# Side-chain chemistry of a minibinder against a Helicobacter DUF306 protein

An exposed β-strand edge poses a mixed chemical problem. Its backbone offers hydrogen bonds, while the surrounding side chains, here including phenylalanine, methionine, lysine and arginine, place greasy surface beside positive charge. A binder has to accommodate both while competing with water.

The target is a DUF306 domain-containing protein from Helicobacter: MKKYFWLLGLFMIGCGNAQNVDISGTWYLQTLSNNGRQINVSASESGAFVSFENGKVSGNAGCNQFFASYTSSGNAIQFSKAGMTRMMCANESMAVEDSLIKVLNDGTSQMSASHNELILQKGGVRAVFSR

The starting design is an 81-residue minibinder: MERRKLTREEAKEFLKKLFELYGLPNPLEENPDAGVFINSDDDEEISFEVEYEGKKYNLYVIEKGDGYILSDYDFYVEEIQ

In silico complex, binder last:
Amino acid sequence: MKKYFWLLGLFMIGCGNAQNVDISGTWYLQTLSNNGRQINVSASESGAFVSFENGKVSGNAGCNQFFASYTSSGNAIQFSKAGMTRMMCANESMAVEDSLIKVLNDGTSQMSASHNELILQKGGVRAVFSR
Amino acid sequence: MERRKLTREEAKEFLKKLFELYGLPNPLEENPDAGVFINSDDDEEISFEVEYEGKKYNLYVIEKGDGYILSDYDFYVEEIQ
């Protein structure tokens, strides 16, 4: 009659001590790098930002507007395929967009979030946002 | 249930609802020929759920050209039951 309790005290080391921070709201791009090379985000024609609300993400990637669905879990965020306007902007704005969309589109990005900082990483691109 | 191909004018109406859903300005109001592209390396089709005239649809967007003008896309809908 002993079937209720074999609990091994396995100490589970949390990967990165991720917090479930509510990321809802608007986040503004502060820095962007691709494989360690900084991309000048202040040279874009539009200030890049992302807004999260109710499983929907939208914003501006430096030139074009974008929109997708998302789900997040601890230290990761999954994006659907994004829809996007298709304008041509100056090379500097297109450079921001080309790199930023890699962490916002179709797949899983690594995520680190605090009250005022959001970091997304995927495929060698690192984007740091603030609110 | 078959996907129905939209005319250009029907597509503009569905896209208006789609941009409203995401809280975005509708680019077709300032440029009626603006492109909307699928941002995927491997797929030419993307879909979105949209409500139009009280019914829910899957709106399918298929890129047929370079994606810089609206006529570079075909649009299909399928009502969600």
């Amino acid at each position: 009659m002993k079937k209720y309790f074999w609990l091994l005290g396995l100490f589970m080391i949390g990967c990165g001590n991720a917090q479930n921070v509510d990321i809802s709201g608007t986040w503004y791009l502060q820095t962007l790098s691709n494989n360690g090379r900084q991309i000048n985000v202040s040279a874009s024609e539009s200030g890049a930002f992302v807004s999260f609300e109710n499983g929907k993400v939208s914003g501006n990637a430096g030139c074009n507007q974008f929109f997708a669905s998302y789900t997040s879990s601890g230290n990761a965020i999954q994006f659907s395929k994004a829809g996007m306007t298709r304008m041509m902007c100056a090379n500097e704005s297109m450079a921001v967009e080309d790199s930023l969309i890699k962490v916002l589109n179709d797949g899983t990005s690594q995520m680190s979030a605090s009250h005022n900082e959001l970091i997304l990483q995927k495929g060698g691109v690192r984007a740091v946002f603030s609110r | 249930m078959e996907r129905r191909k939209l005319t250009r004018e029907e597509a503009k109406e569905f896209l208006k609802k789609l941009f409203e859903l995401y809280g975005l300005p509708n680019p077709l109001e300032e440029n009626p020929d603006a492109g909307v592209f699928i941002n995927s390396d491997d797929d030419e089709e993307i879909s979105f759920e949209v409500e139009y005239e009280g019914k829910k649809y899957n709106l399918y967007v298929i890129e047929k050209g370079d994606g810089y003008i609206l006529s570079d896309y075909d649009f299909y809908v399928e009502e969600i039951q």

All structures and outcomes here are computational: prediction, not an assay, decides each comparison.

In the starting model, the binder's first strand and the following loop pair with the backbone of target Ala82, Met84 and Arg86. The binder's first helix and its Phe48 cover target Phe67. Each round mutates the running best, initially this design, and every mutation refers to a binder residue.

## The paired strand and its flanks

Round 1 introduces Pro25→His, Gly35→Ser and Asn39→Glu. In this variant, the binder's predicted hold on the target is essentially unchanged. Loop residue His25 keeps the backbone hydrogen bond to target Gln65. Ser35, in the first strand, loses its backbone pairing with target Arg86, and loop residue Glu39 lets go of target Ala82 and Asn105. A new salt bridge from binder Glu44 to target Lys81 may offset these losses.

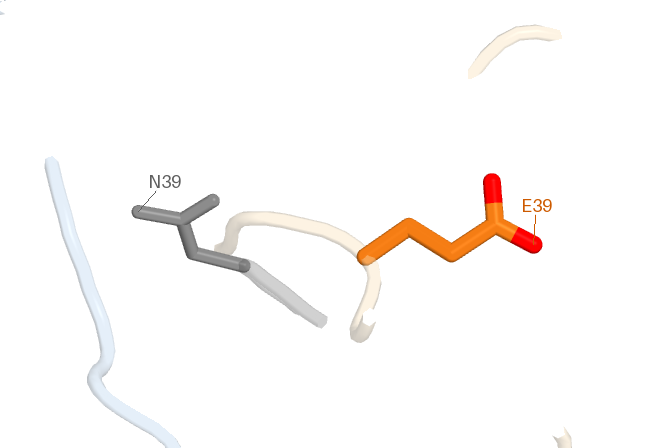
Asn39→Glu, with the old binder laid onto the new pose, the old side chain gray and the new one orange; target residues, blue in close-ups, are too distant to be drawn here. These views use one predicted model apiece and draw its polar contacts as dashes; the text goes by what most predictions agree on, which may be fewer bonds.

Round 2 combines Asn39→Val and Ile46→Val, both in loops. This binder should bind the target about as avidly as the running best, according to the prediction. Val39 retains the backbone hydrogen bonds and adds side-chain contact with target Ala82, Met84, Ile101 and Asn105, while the shorter Val46 still reaches target Lys81. Valine looks suited to this largely nonpolar patch, but the added contact brings no evident gain.

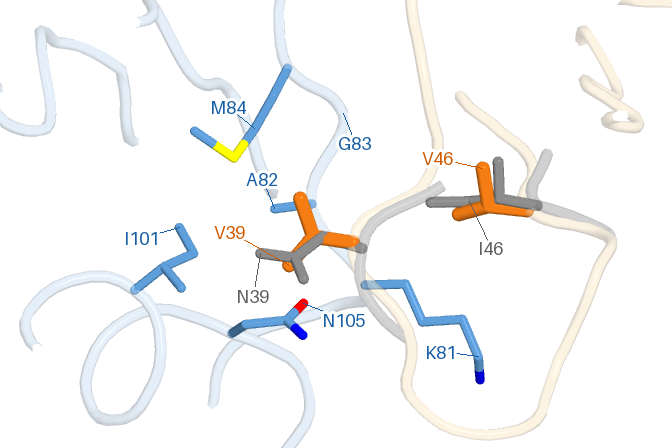
Asn39→Val and Ile46→Val, with target Lys81, Ala82, Met84, Ile101 and Asn105.

Round 3 makes Thr7→Asn, Phe19→Tyr and Phe37→Leu. The variant is no different from the running best in predicted binding. Position 7 lies outside the interface, and helical Tyr19 meets target Phe67 and Thr85 as phenylalanine does. Leu37 preserves the strand pairing, rests against target Met84 and Arg86, and also reaches Thr85, suggesting that a ring is dispensable here.

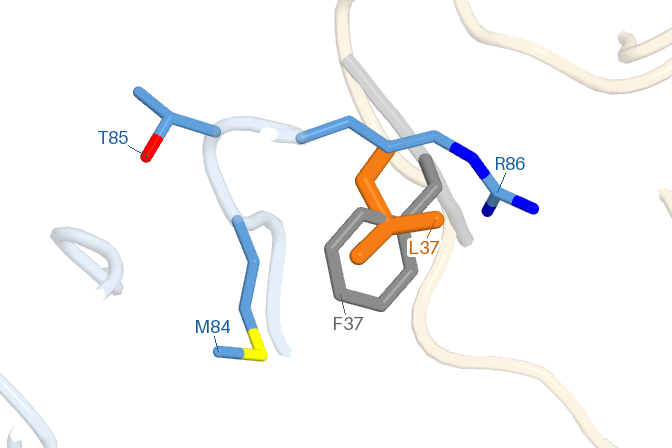
Phe37→Leu, with target Met84, Thr85 and Arg86.

Carrying Leu18→Val and Tyr68→Trp in round 4, the binder is predicted to bind like the running best. The smaller Val18 still touches target Phe67 from the helix. In the loop at position 68, the broader indole adds target Met87 to the existing contacts with Arg86 and Met88, without a net benefit for the pair.

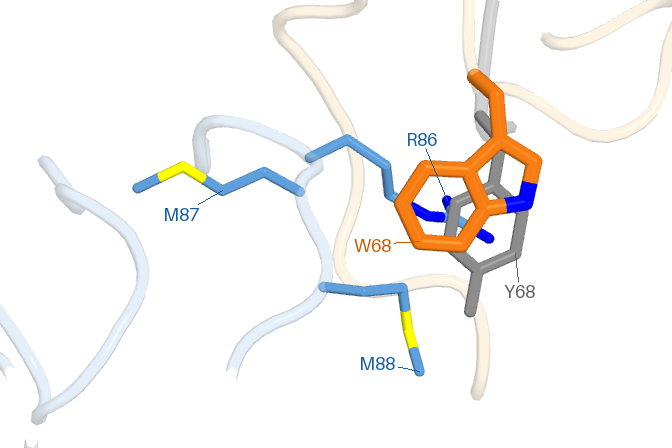
Tyr68→Trp, with target Arg86, Met87 and Met88.

## The surfaces around target Phe67 and Arg86

Round 5 brings Pro27→Asn, Ser40→Trp and Phe48→Asp. The binder's computed hold on the target is weaker. No reliable bound arrangement emerges, so any explanation rests on the old contacts. Binder Pro27 lies against target Thr85, Ser40 only grazes target Lys81 and Asn105, and Phe48 reaches from the second strand to target Phe67 and Gly83. Burying a carboxylate there is probably costly, although the lost proline or bulky tryptophan could contribute.

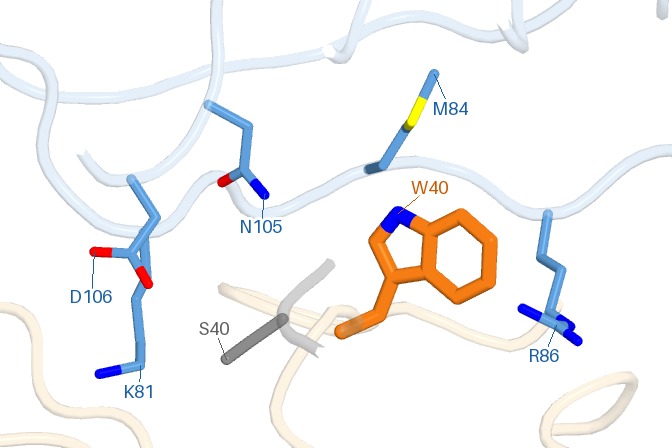
Ser40→Trp, with the variant laid onto the earlier design's pose, near target Lys81, Met84, Arg86, Asn105 and Asp106.

Round 6 tests Leu18→Phe, Asp66→Ile and Tyr68→Lys. This binder is expected to bind far less avidly than the running best, and its placement is uncertain. Before mutation, binder Asp66 makes a backbone hydrogen bond to target Arg86, and Tyr68 lies along Arg86 and Met88. Removing an acid and adding a base beside arginine plausibly creates repulsion, while Phe18 may crowd target Phe67.

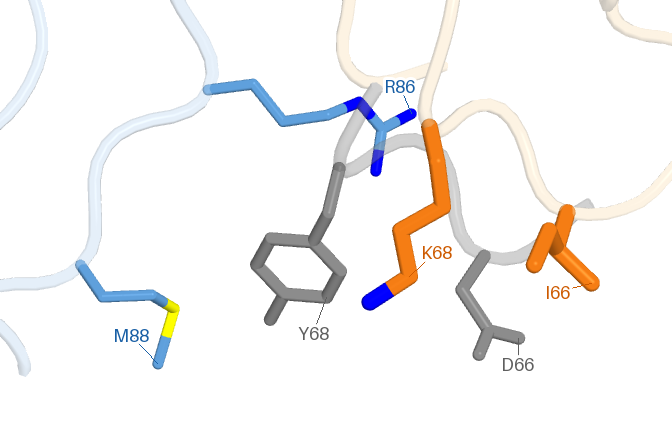
Tyr68→Lys and Asp66→Ile, with target Arg86 and Met88.

Round 7 joins Phe37→Leu, Asn39→Val and Ile46→Val. In modelled binding, the variant is about level with the running best. Leu37 and Val46 keep their predecessors' contacts, and Val39 again settles beside target Met84 and Ile101. Binder Glu44 gains a salt bridge to target Lys81, while binder Tyr68 loses target Met88. Pooling these tolerated mutations yields no advantage.

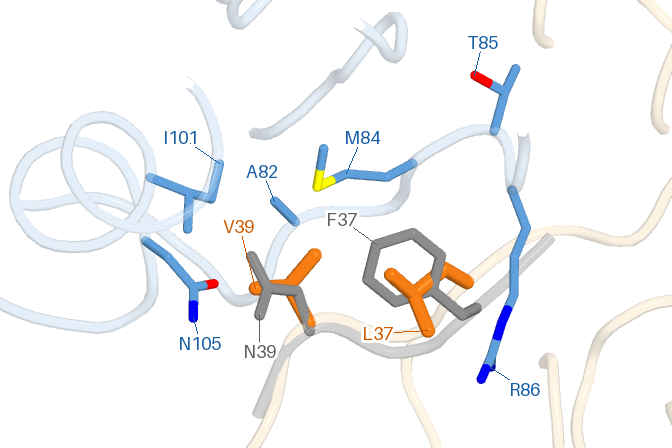
Phe37→Leu and Asn39→Val, with target Ala82, Met84, Arg86, Ile101 and Asn105.

Carrying Phe19→Gln and Phe48→Asn in round 8, the binder is predicted to bind worse than the running best. The complex cannot be modelled with confidence. Both original rings touch target Phe67, and polar amides probably make a poor cover for that aromatic surface. They may also loosen the binder's own core, and the two mutations' effects cannot be separated.

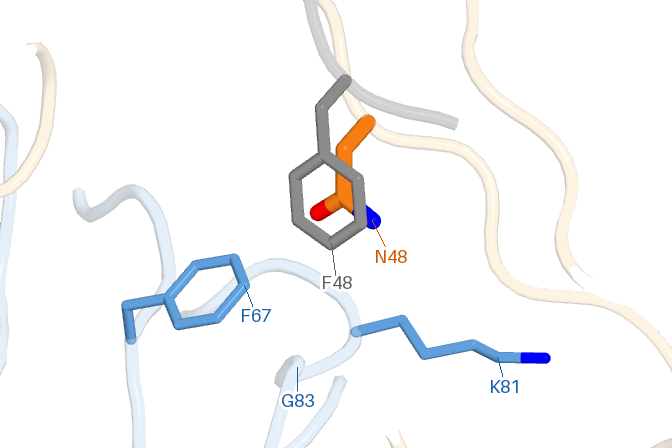
Phe48→Asn, with target Phe67, Lys81 and Gly83.

## The first helix, the first strand and their loops

Round 9 pairs Tyr22→Phe with Asn39→Tyr. The binder's modelled hold on the target is unchanged. Helical Phe22 stays against target Lys56, Phe67 and Ala68, and its hydrogen bond to Ser58 survives because it uses the backbone. Tyr39 keeps the pairing with target Ala82 but trades the hydrogen bond to Asn105 for contact with Met84, Ile101 and Asn105.

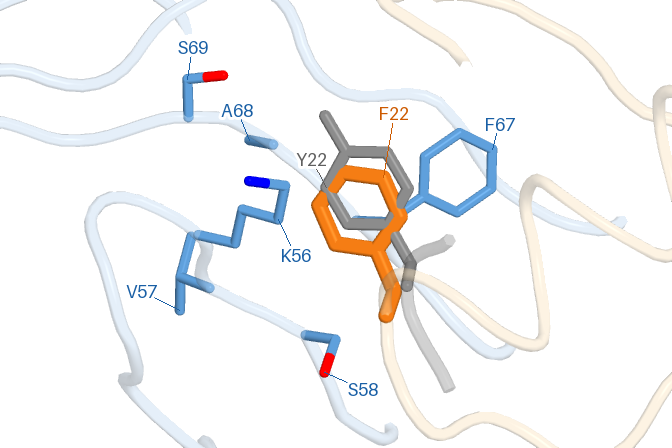
Tyr22→Phe, with target Lys56, Ser58, Phe67, Ala68 and Ser69.

Round 10 introduces Phe37→Asn, Ile38→Arg and Ile46→Val. This binder is expected to bind as avidly as the running best. Asn37 gives up side-chain contact with target Met84 but keeps the backbone pairing and still touches Arg86. Arg38, like isoleucine, only brushes target Ala82, and Val46 stays beside target Lys81. Reliance on backbone bonds may explain this strand's tolerance.

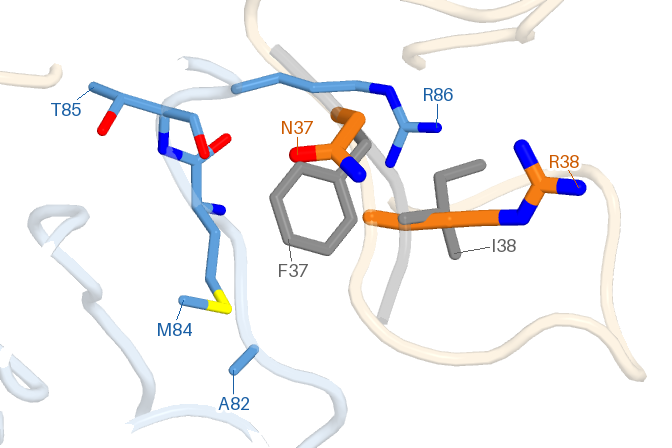
Phe37→Asn and Ile38→Arg, with target Ala82, Met84, Thr85 and Arg86.

Round 11 makes Leu24→Met and Pro25→Lys in the loop after the helix. The variant is predicted to be a stronger binder than the running best, and both mutations are carried forward. Met24 keeps leucine's contacts with target Gln65 and Phe67 but loses Ser58, and Lys25 retains the backbone bond to Gln65. Binder Glu44 forms a salt bridge with target Lys81, although it also does so without net benefit in rounds 1 and 7. The contacts therefore do not explain the gain; a more flexible loop is one possibility.

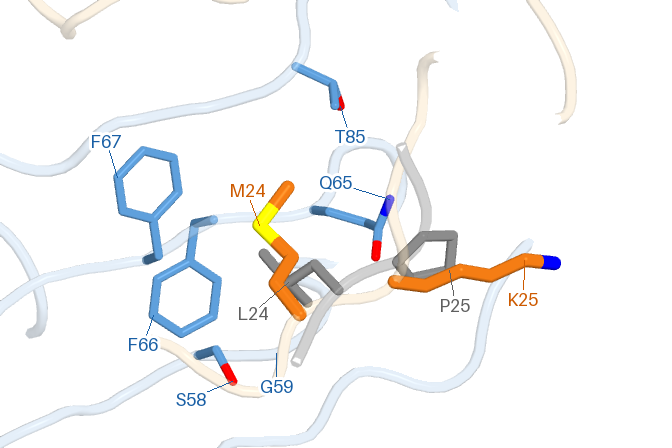
Leu24→Met and Pro25→Lys, with target Ser58, Gln65, Phe66, Phe67 and Thr85.

Carrying Phe37→Glu, Asn39→Val and Ile69→Ser in round 12, the binder is predicted to bind far better than the running best, and replaces it. Glu37 keeps the strand pairing, gains side-chain contact with target Met84, and forms a salt bridge with Arg86, which phenylalanine only touches. Val39 fits against target Ala82, Met84 and Asn105, while loop position 69 makes no lasting target contact before or after.

Elsewhere, binder Met24 gains target Ser58 and Phe66, and binder Asn31 reaches target Met87, while the Lys25 hydrogen bond and Glu44 salt bridge disappear. Charge pairing at position 37 is a plausible cause of the gain, since variants with neutral leucine or asparagine there show none, nor do earlier Val39 variants. However, no variant isolates Glu37, and the background has changed.

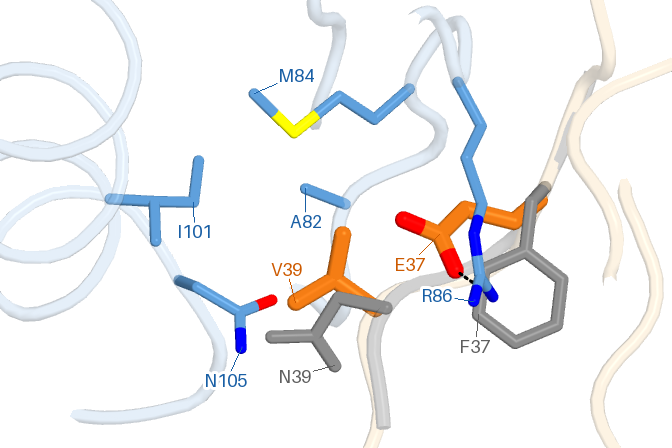
Asn39→Val and Phe37→Glu, with target Ala82, Met84, Arg86, Ile101 and Asn105.

## Target Lys56, Lys81 and the face between them

Round 13 applies Leu21→Lys, Glu44→Asp and Ile46→Val to the new running best. The binder's predicted hold on the target is weaker. Helical Lys21 still touches target Lys56, but puts a positive charge where leucine offers a neutral surface. The shorter loop residue Asp44 no longer reaches target Lys81, and binder Ser40 loses its hydrogen bond to that lysine. Val46 maintains its contact there, and binder Phe48 gains target Gly83. Changes at either target lysine could account for the decline.

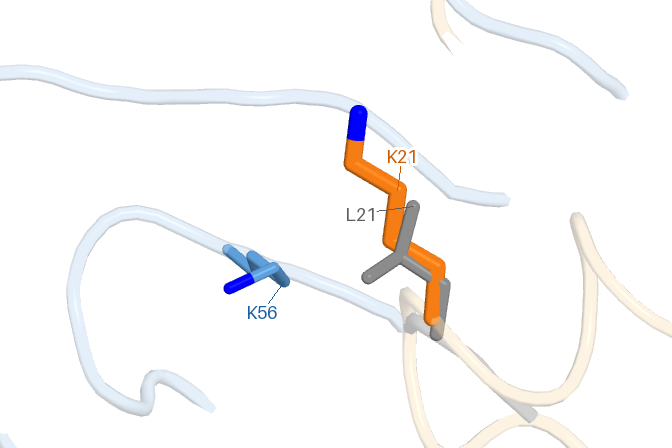
Leu21→Lys, with target Lys56.

Round 14 tests Met24→Phe, Phe48→Ser and Tyr68→Met. This binder is expected to bind far less avidly than the running best, and it has no dependable modelled position. In the running best, Met24 spans target Ser58, Gln65, Phe66 and Phe67, Phe48 meets Phe67, and Tyr68 covers target Arg86 through Met88. Losing the Phe48 ring fits the declines in rounds 5 and 8, though a rigid ring at 24 or the loss of one at 68 may also matter.

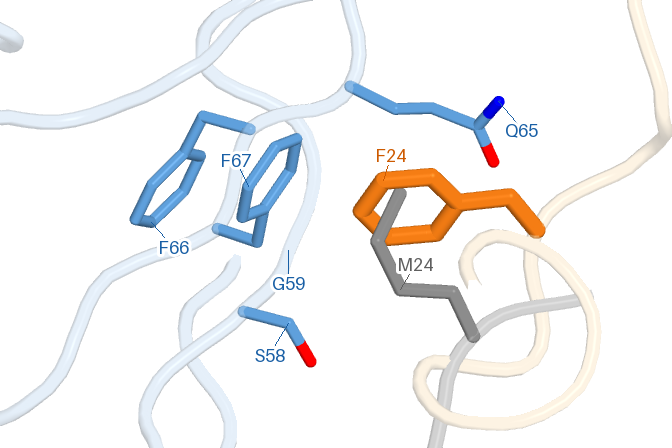
Met24→Phe, with target Ser58, Gly59, Gln65, Phe66 and Phe67.

Round 15 makes only Leu21→Lys and Glu44→Asp. The variant is computed to be a much weaker binder than the running best. Lys21 again neighbours target Lys56, and Asp44 loses target Lys81. Binder Met24 also leaves target Ser58, and binder Asn31 leaves target Met87. A decline thus occurs without Val46, though the contacts do not clearly explain why it exceeds that of round 13.

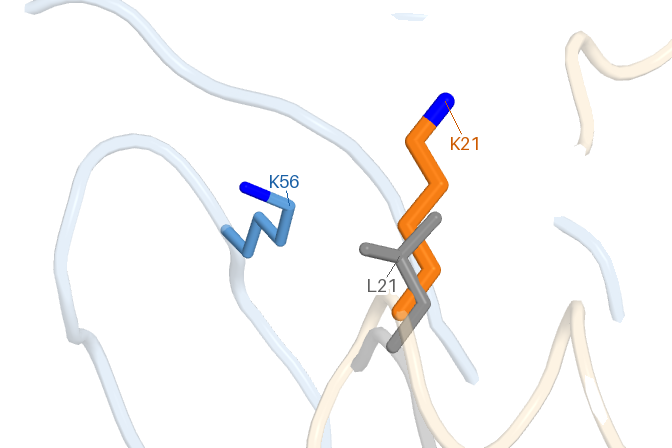
Leu21→Lys, shown beside target Lys56.

Carrying Leu21→Lys and Ile46→Val in round 16, the binder is predicted to bind worse than the running best. Both positions keep their target partners, while binder Phe48 gains target Gly83 and binder Asn31 loses target Met87. Because Glu44 is intact and Val46 is tolerated in earlier rounds, Lys21 is the likeliest liability, perhaps through repulsion from target Lys56.

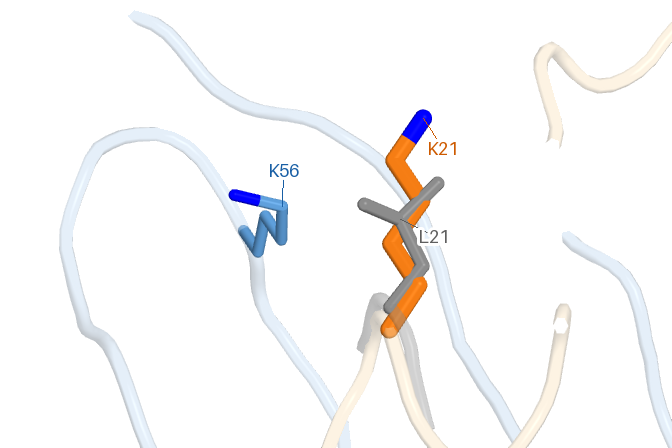
Leu21→Lys and the neighbouring target Lys56.

## The interface as a whole

The best design overall comes from round 12. It carries Leu24→Met, Pro25→Lys, Phe37→Glu, Asn39→Val and Ile69→Ser, has a confidently modelled interface, and is predicted to bind far better than the start.

Its sequence is: MERRKLTREEAKEFLKKLFELYGMKNPLEENPDAGVEIVSDDDEEISFEVEYEGKKYNLYVIEKGDGYSLSDYDFYVEEIQ

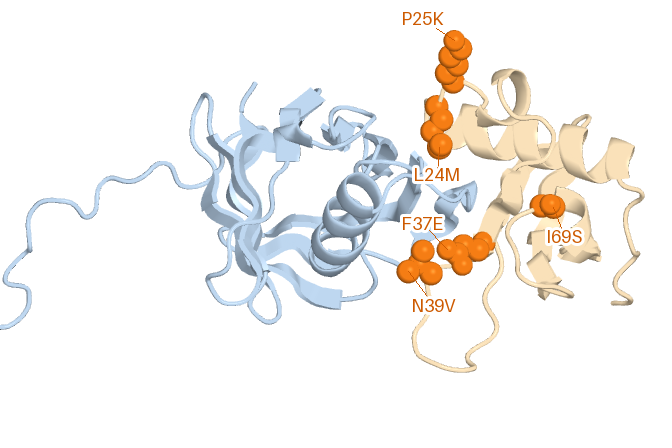
The whole final complex, with the target pale blue, the binder pale orange and side chains that differ from the start as orange spheres.

The predictions favor a binder whose positions 35, 37 and 39 pair with the backbone of target Arg86, Met84 and Ala82. Several side chains are tolerated along this stretch, but the best combination has glutamate at 37 for Arg86 and valine at 39 for the nonpolar patch by Met84. Over target Phe67, they favor hydrophobic cover from binder positions 18, 19, 22, 24 and 48, with rings retained at 19, 22 and 48 and Met24 accompanied by Lys25. They also favor keeping an aromatic residue at binder position 68, leucine at 21 beside target Lys56, and glutamate's reach at 44 toward target Lys81.

The changes to avoid, all inferred from combined mutations, are small or polar replacements for binder Phe48 and added positive charge facing target Lys56 or Arg86.